Engineer: The target is a Uma2 family endonuclease from Cytophagales, possibly just one domain of it.

Target sequence: METLVAPLLSDYEADRRKPMPSKNHAFIQMRISGTLFSCYASQFTILPEIRIEITGSDYTPDICIYPLIPFDSRHDEIRMTELPLTAIEILSPTQSVEELVAKFEVYFGAGVRSGWLVQPALQTIFLLTPDQKISVFHDELLVDPTTGIELNLSEVFQ

Our starting minibinder, 74 residues long: RSSLAFRLKIMELLAEALGDPGARITIEPNDEDPEEVIITIEVDDPDDVEEAVEEVRERLKGYRFRIYVIRRDR

Backbone model:
């Protein structure tokens, strides 16, 4: 049996530059994506697990926020050349904060406007911008000044 | 001086020291002195974070930083 999906799965971890998700990682990824979709689907396109290309290398942020992109069953992309407005990375048990910050620096150098670093064990989200400003959100309404997107952390960490 | 390494240290210390006090924290470079970072902690009651802030100041000895604790507007 040969499908386009099967070759991608065989290279999954190498191509994604990240580990397989843990239970809490998957839980948080779904809660963020679902909440953002519920609140912003008419303004933004929320793409979990999409591959993006930056200077000949591929990255797969946990969640990408794009300007609104209509679904088009006639034209698909397995690798985005367009950059998201925001990239969201959720810390897995086997990763370090430094590893994710290094990814955000690559994203910012390419033109991504903001990064959300999510730490599930702390129930905290760090909002990063290219000017090296870090905003820390814990038990608060997250406000991303680059997009105007708001996220209630109580809807994410329950 | 490494801005990444310093920011990572601050992120770790703040997460450890503040726990769950309901604080909003901003860390940014000083535009006029890029070797200095500005830490702003916005909280309902500054007294709730006083001990944690003192701990952070001690752990950041040797670095150039400023910490502002601001009462959140309710």
């Amino acid at each position: 049996m040969e499908t386009l999906v099967a070759p991608l799965l065989s290279d999954y971890e190498a191509d994604r530059r990240k580990p397989m998700p843990s239970k809490n990682h998957a839980f948080i990824q779904m809660r963020i994506s679902g909440t953002l979709f519920s609140c912003y689907a008419s303004q933004f396109t929320i793409l979990p697990e999409i591959r993006i290309e930056i200077t000949g290398s591929d990255y797969t942020p946990d969640i990408c926020i794009y300007p609104l992109i209509p679904f088009d069953s006639r034209h698909d992309e397995i690798r985005m050349t367009e950059l998201p407005l925001t990239a969201i990375e959720i810390l897995s048990p086997t990763q370090s904060v430094e590893e994710l910050v290094a990814k955000f620096e690559v994203y910012f150098g390419a033109g991504v406007r903001s990064g959300w670093l999510v730490q599930p064990a702390l129930q905290t989200i760090f909002l990063l911008t290219p000017d090296q400003k870090i905003s820390v959100f814990h038990d608060e309404l997250l406000v991303d000044p680059t997009t105007g997107i708001e996220l209630n952390l109580s809807e994410v960490f329950q | 001086r490494s801005s990444l390494a310093f920011r990572l240290k601050i992120m770790e210390l703040l997460a450890e020291a503040l726990g769950d006090p309901g604080a909003r924290i901003t860390i940014e470079p000083n535009d006029e002195d890029p070797e200095e970072v500005i830490i702003t902690i916005e909280v309902d009651d500054p007294d709730d974070v006083e001990e944690a802030v003192e701990e952070v100041r001690e752990r950041l000895k040797g670095y150039r930083f400023r910490i502002y604790v601001i009462r959140r507007d309710r």

What is the site like?

Analyst: The target offers helical residues V97 and V101 beside strand residues F126, L128 and I134, with polar side chains around them. The binder lays its first helix there and pairs its first strand with the target's I134 and V136. All structures and binding outcomes here are computed, not measured.

Engineer: What is your verdict on M11A, in the binder's first helix: a help, a hindrance or neither?

Analyst: A large predicted help. Methionine lies against the target's F126 and I134, while alanine keeps only F126. The binder's E16 gains the target's L122, though L8 loses V101 and D20 loses its hydrogen bond to H138. A smaller side chain may let the helix settle better. This variant becomes the parent sequence, the one we build on.

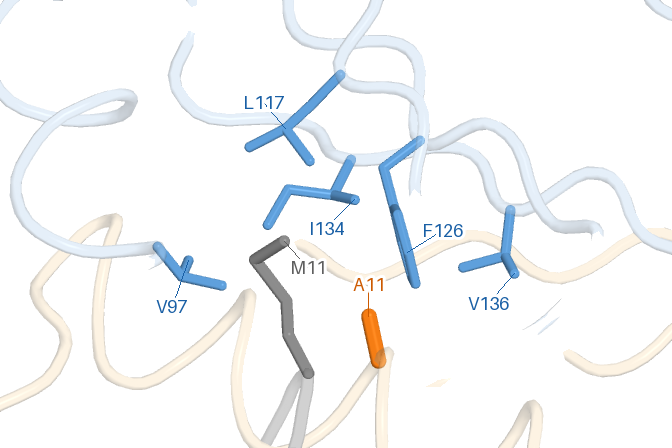
M11A near the target's F126 and I134, with the old side chain gray, the new one orange and target residues blue. In every panel, a dashed line is a polar contact in that particular model; a bond that most other predictions lack is treated as absent in the text.

Engineer: Would ordering R24L, in the first strand, give me a better binder?

Analyst: No, an equivalent one is predicted. Arginine only grazes the target's E140, and leucine rests against F137 instead. That greasy contact brings no evident benefit, so R24 stays.

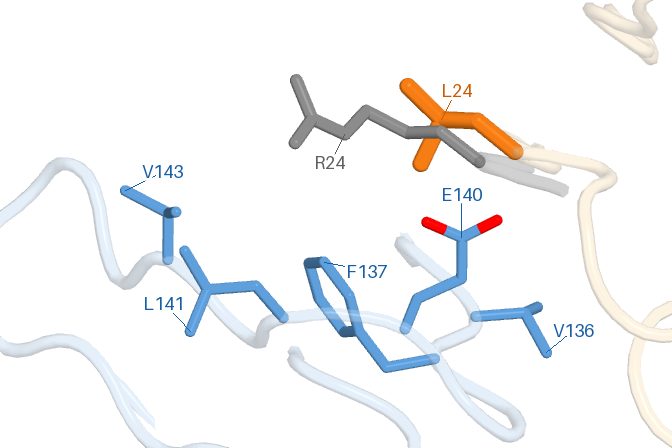
R24L with the target's V136, F137 and E140.

Engineer: If we make A11F, do we lose affinity?

Analyst: Yes, predicted affinity falls sharply. Alanine sits against the target's F126, but with phenylalanine the binder cannot be placed reliably, so there are no new contacts to read. The ring probably lacks room. We keep alanine.

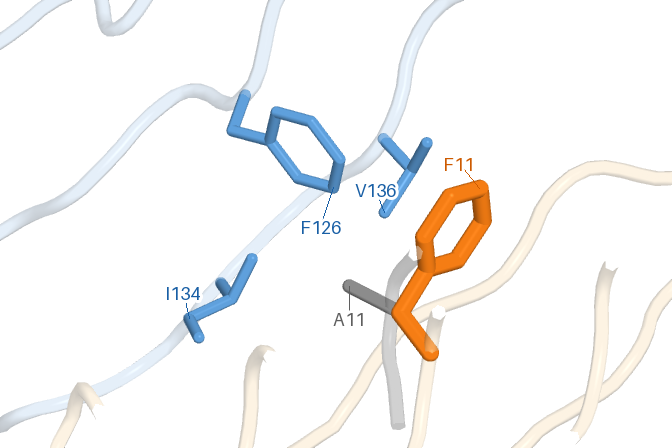
A11F with the target's F126, I134 and V136.

Engineer: Does R24Q help or hinder?

Analyst: Neither, in the prediction. Glutamine skims the target's V136, F137 and E140, and the binder's T26 loses S135. Arginine's charge seems dispensable, but the parent sequence stands.

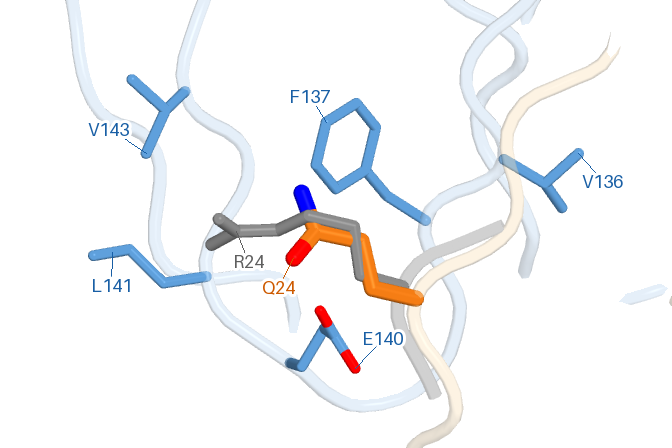
R24Q with the target's V136, F137 and E140.

Engineer: Would E16L, in the first helix, make a better binder?

Analyst: No, a comparable one is expected. Both side chains meet the target's L122, while the binder's E12 loses some contact with Q119. Glutamate's carbon stem may already supply what leucine offers. E16 stays.

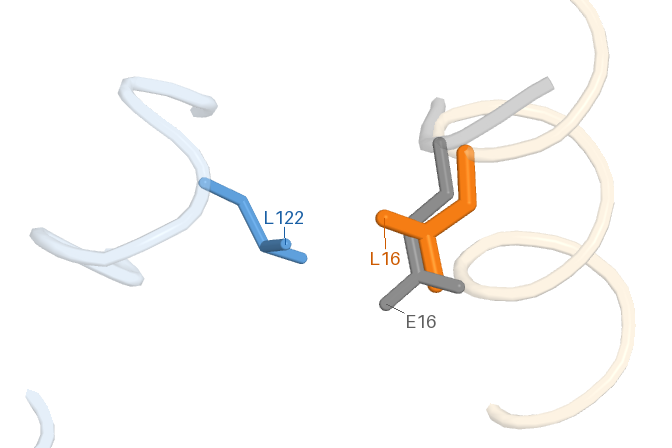
E16L beside the target's L122.

Engineer: Does E12P, in the same helix, cost affinity?

Analyst: Yes, modelled affinity falls. Glutamate hydrogen-bonds to the target's Q119 and touches L122 and F126. Proline keeps only the latter two. The binder's L8 gains L128, but E16 loses L122 and T26 loses S135. The missing hydrogen bond could be responsible, as could proline's tendency to distort a helix. We keep E12.

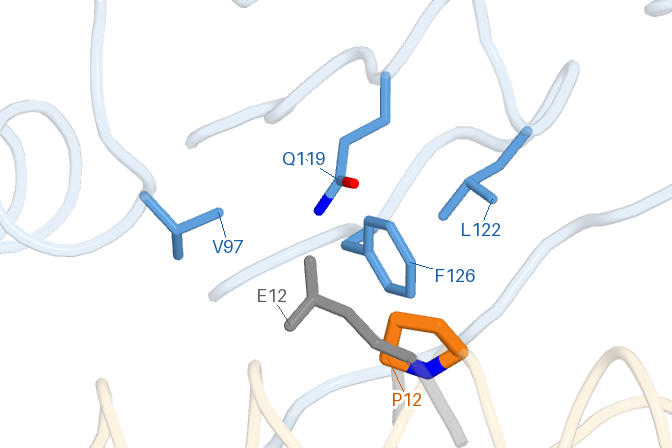
E12P with the target's Q119, L122 and F126.

Engineer: What is your verdict on L8F in the helix together with I27V in the strand?

Analyst: A predicted help. Leucine touches the target's V97, F126 and I134, and phenylalanine adds V101, L117 and L128. Valine preserves the backbone hydrogen bond to I134. The binder's L4 gains E105 and A15 gains F126, while E12 loses some contact with Q119. The ring plausibly fills a hydrophobic hollow, but the replacements come together, so neither can take the credit alone. Both enter the parent sequence.

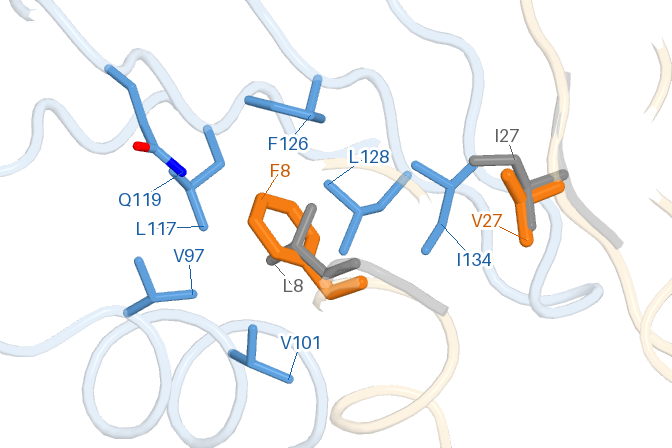
L8F and I27V with the target's V97, V101, L117, F126, L128 and I134.

Engineer: Would ordering R24H improve on that?

Analyst: No, the predicted binding is equivalent. Where arginine brushes the target's E140, histidine hydrogen-bonds to it and leans on F137. A bond at the rim may gain little because water competes for it. R24 remains.

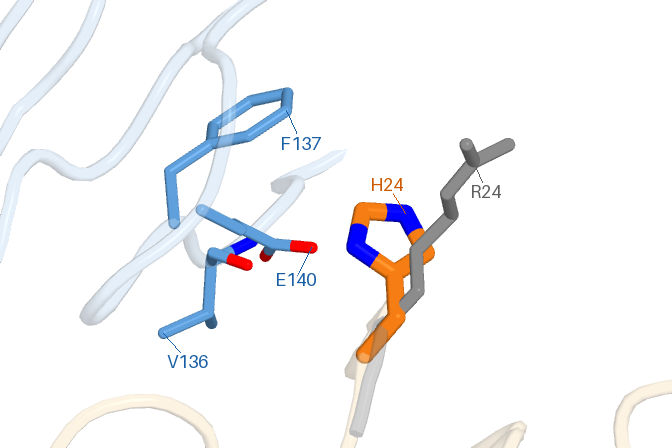
R24H with the target's V136, F137 and E140.

Engineer: If we make R7E, in the first helix, do we lose affinity?

Analyst: No, computed affinity holds. Arginine hydrogen-bonds to both the backbone and side chain of the target's Q132. Glutamate makes only glancing contact with Q132 and I134, while the binder's L4 picks up Q132. Those hydrogen bonds appear to add little overall. The parent sequence is unchanged.

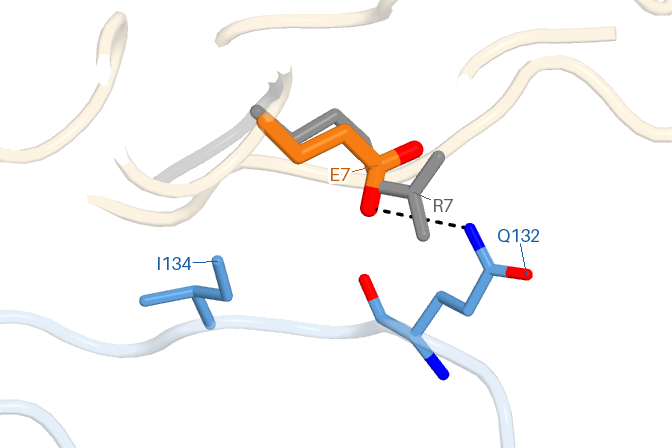
R7E with the target's Q132 and I134.

Engineer: And R7E with T26V, in the strand: help or hindrance?

Analyst: Neither, as modelled. Glutamate again gives up the bonds to the target's Q132, and L4 again reaches that residue. Threonine touches the target's K133 and S135, valine only K133, and the binder's E12 loses F126. Since R7E alone is neutral, threonine's hydroxyl looks inessential. Neither replacement is kept.

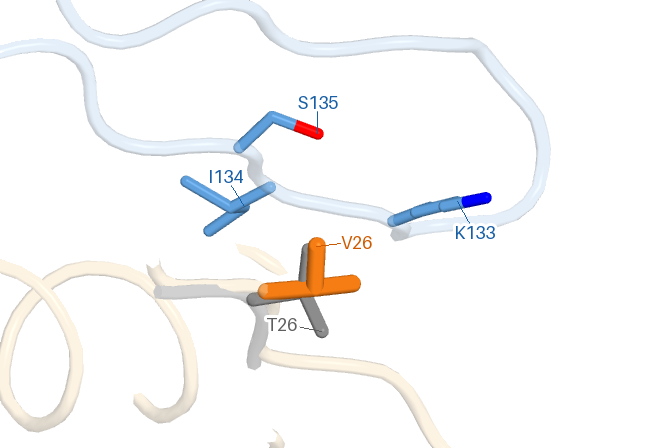
T26V with the target's K133, I134 and S135.

Engineer: Would R7L give me a better binder?

Analyst: Yes, a better one is predicted. Leucine rests against the target's Q132 without arginine's hydrogen bonds, and the binder's A11 now reaches I134. Glutamate brings no gain here, so simply removing arginine seems insufficient. An uncharged, helix-friendly side chain may sit more comfortably beside the hydrophobic patch. L7 joins the parent sequence.

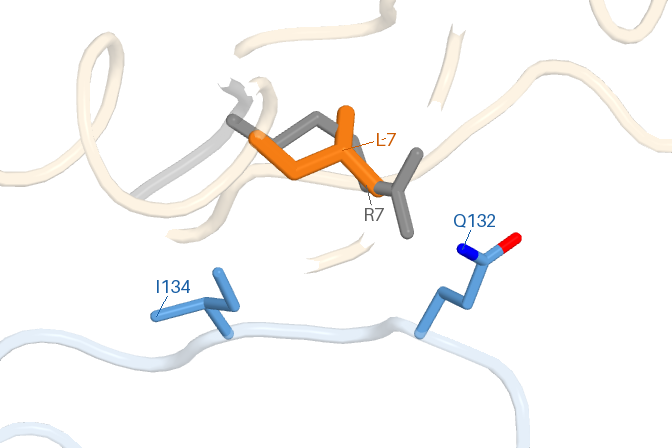
R7L with the target's Q132 and I134.

Engineer: In this new parent sequence, does A11F cost affinity?

Analyst: Yes, the predicted loss is large. Alanine now nestles against the target's F126 and I134, and phenylalanine again leaves no trustworthy bound arrangement. With methionine also faring worse than alanine, a tight space is the likely explanation. A11 stays.

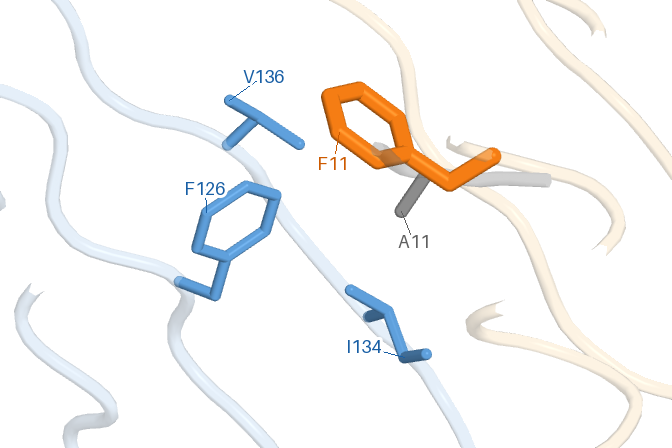
A11F beside the target's F126, I134 and V136.

Engineer: What is your verdict on S3R, in the loop before the helix?

Analyst: No real change is predicted. Serine hardly reaches the target's Q132, whereas arginine lies against it, and the binder's S2 gains a hydrogen bond to E105. Contacts from a potentially flexible end may be worth little. We keep serine.

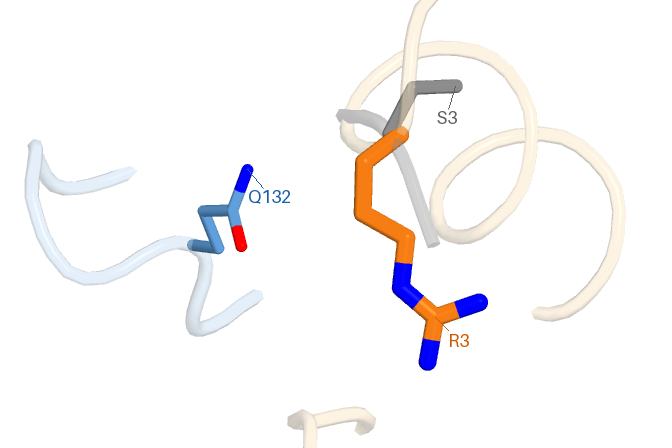
S3R beside the target's Q132.

Engineer: Would ordering K9R, in the helix, with T26I give me a better binder?

Analyst: No, an equivalent one is expected. Lysine forms a salt bridge with the target's E98, which arginine only skims. Isoleucine keeps K133 but loses S135, and the binder's E12 loses F126. The contacts don't explain why these losses are tolerated. Neither replacement is carried forward.

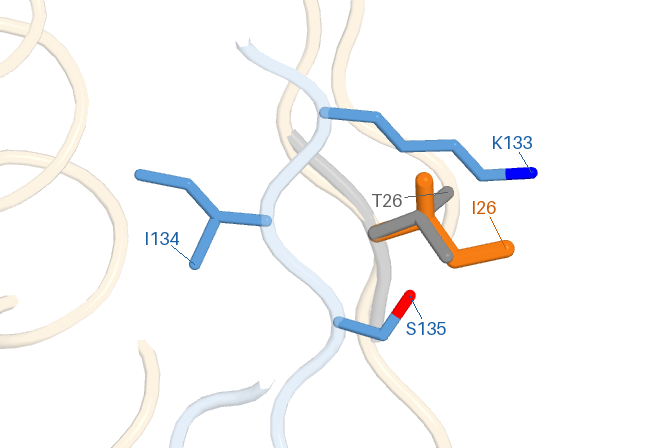
T26I with the target's K133, I134 and S135.

Engineer: If we pair R24H with T26I, do we lose affinity?

Analyst: No, predicted affinity is kept. Histidine trades arginine's faint contacts with the target's V136, E140 and L141 for a firmer one with F137. Isoleucine again drops S135, and the binder's R72 loses its salt bridge to E140. The parent sequence stands.

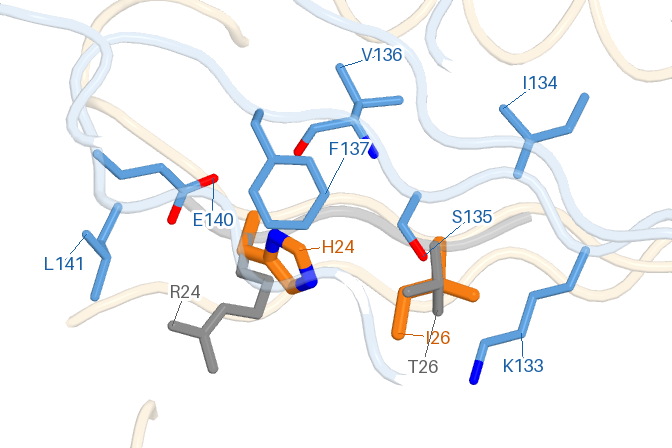
R24H and T26I with the target's K133, S135, F137 and E140.

Engineer: And R24H alone in this parent sequence: help or hindrance?

Analyst: Neither, by prediction. Histidine replaces those faint contacts by meeting the target's F137 and hydrogen-bonding to E140, while the binder's R72 again loses its salt bridge. Gain and loss may offset each other. R24 stays.

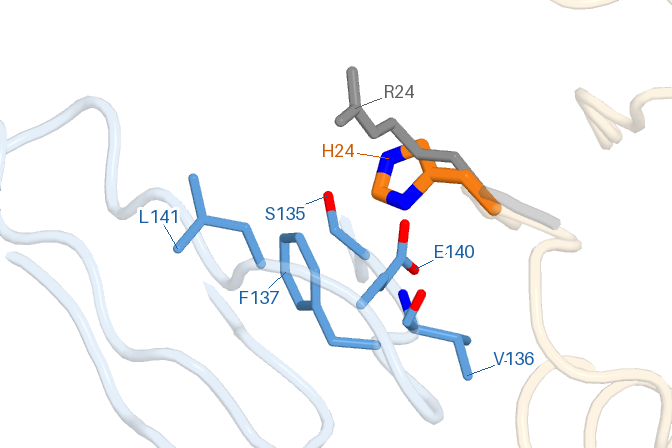
R24H with the target's V136, F137, E140 and L141.

Engineer: Which design comes out best overall?

Analyst: The one carrying R7L, L8F, M11A and I27V. It is predicted to bind far better than the start, with a confidently modelled interface.

Its sequence: RSSLAFLFKIAELLAEALGDPGARITVEPNDEDPEEVIITIEVDDPDDVEEAVEEVRERLKGYRFRIYVIRRDR

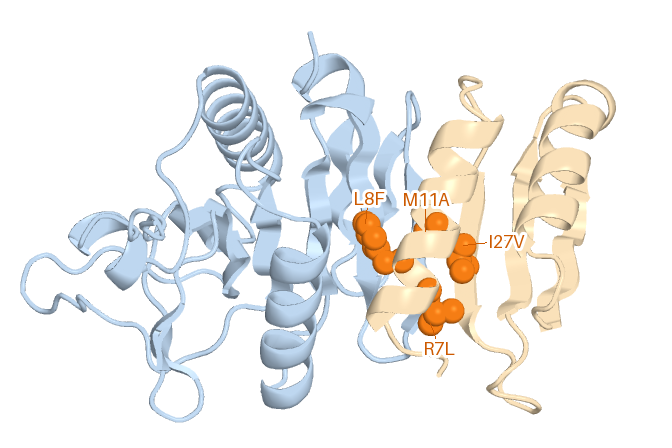
The final complex, with the target pale blue, the binder pale orange and side chains that differ from the start as orange spheres.

Engineer: So what does this target want from a binder?

Analyst: The predictions favor a helix fitted closely to the hydrophobic patch. On the binder, that means a small alanine at position 11 against the target's F126 and I134, and leucine at 7 beside Q132. They also favor phenylalanine at 8, among the target's V97, V101, L117, F126, L128 and I134, though its benefit is seen only together with valine at 27. The binder's L4 extends that nonpolar face, and E12 supplies a hydrogen bond to the target's Q119.

Alongside the helix, the binder's I25 and V27 pair through their backbones with the target's V136 and I134, so residues comfortable in a strand should suit them. Binder positions 3, 9, 16, 24 and 26 tolerate the replacements tried, and extra rim contacts bring no predicted gain. What the predictions disfavor is proline at 12 and, above all, bulk at 11.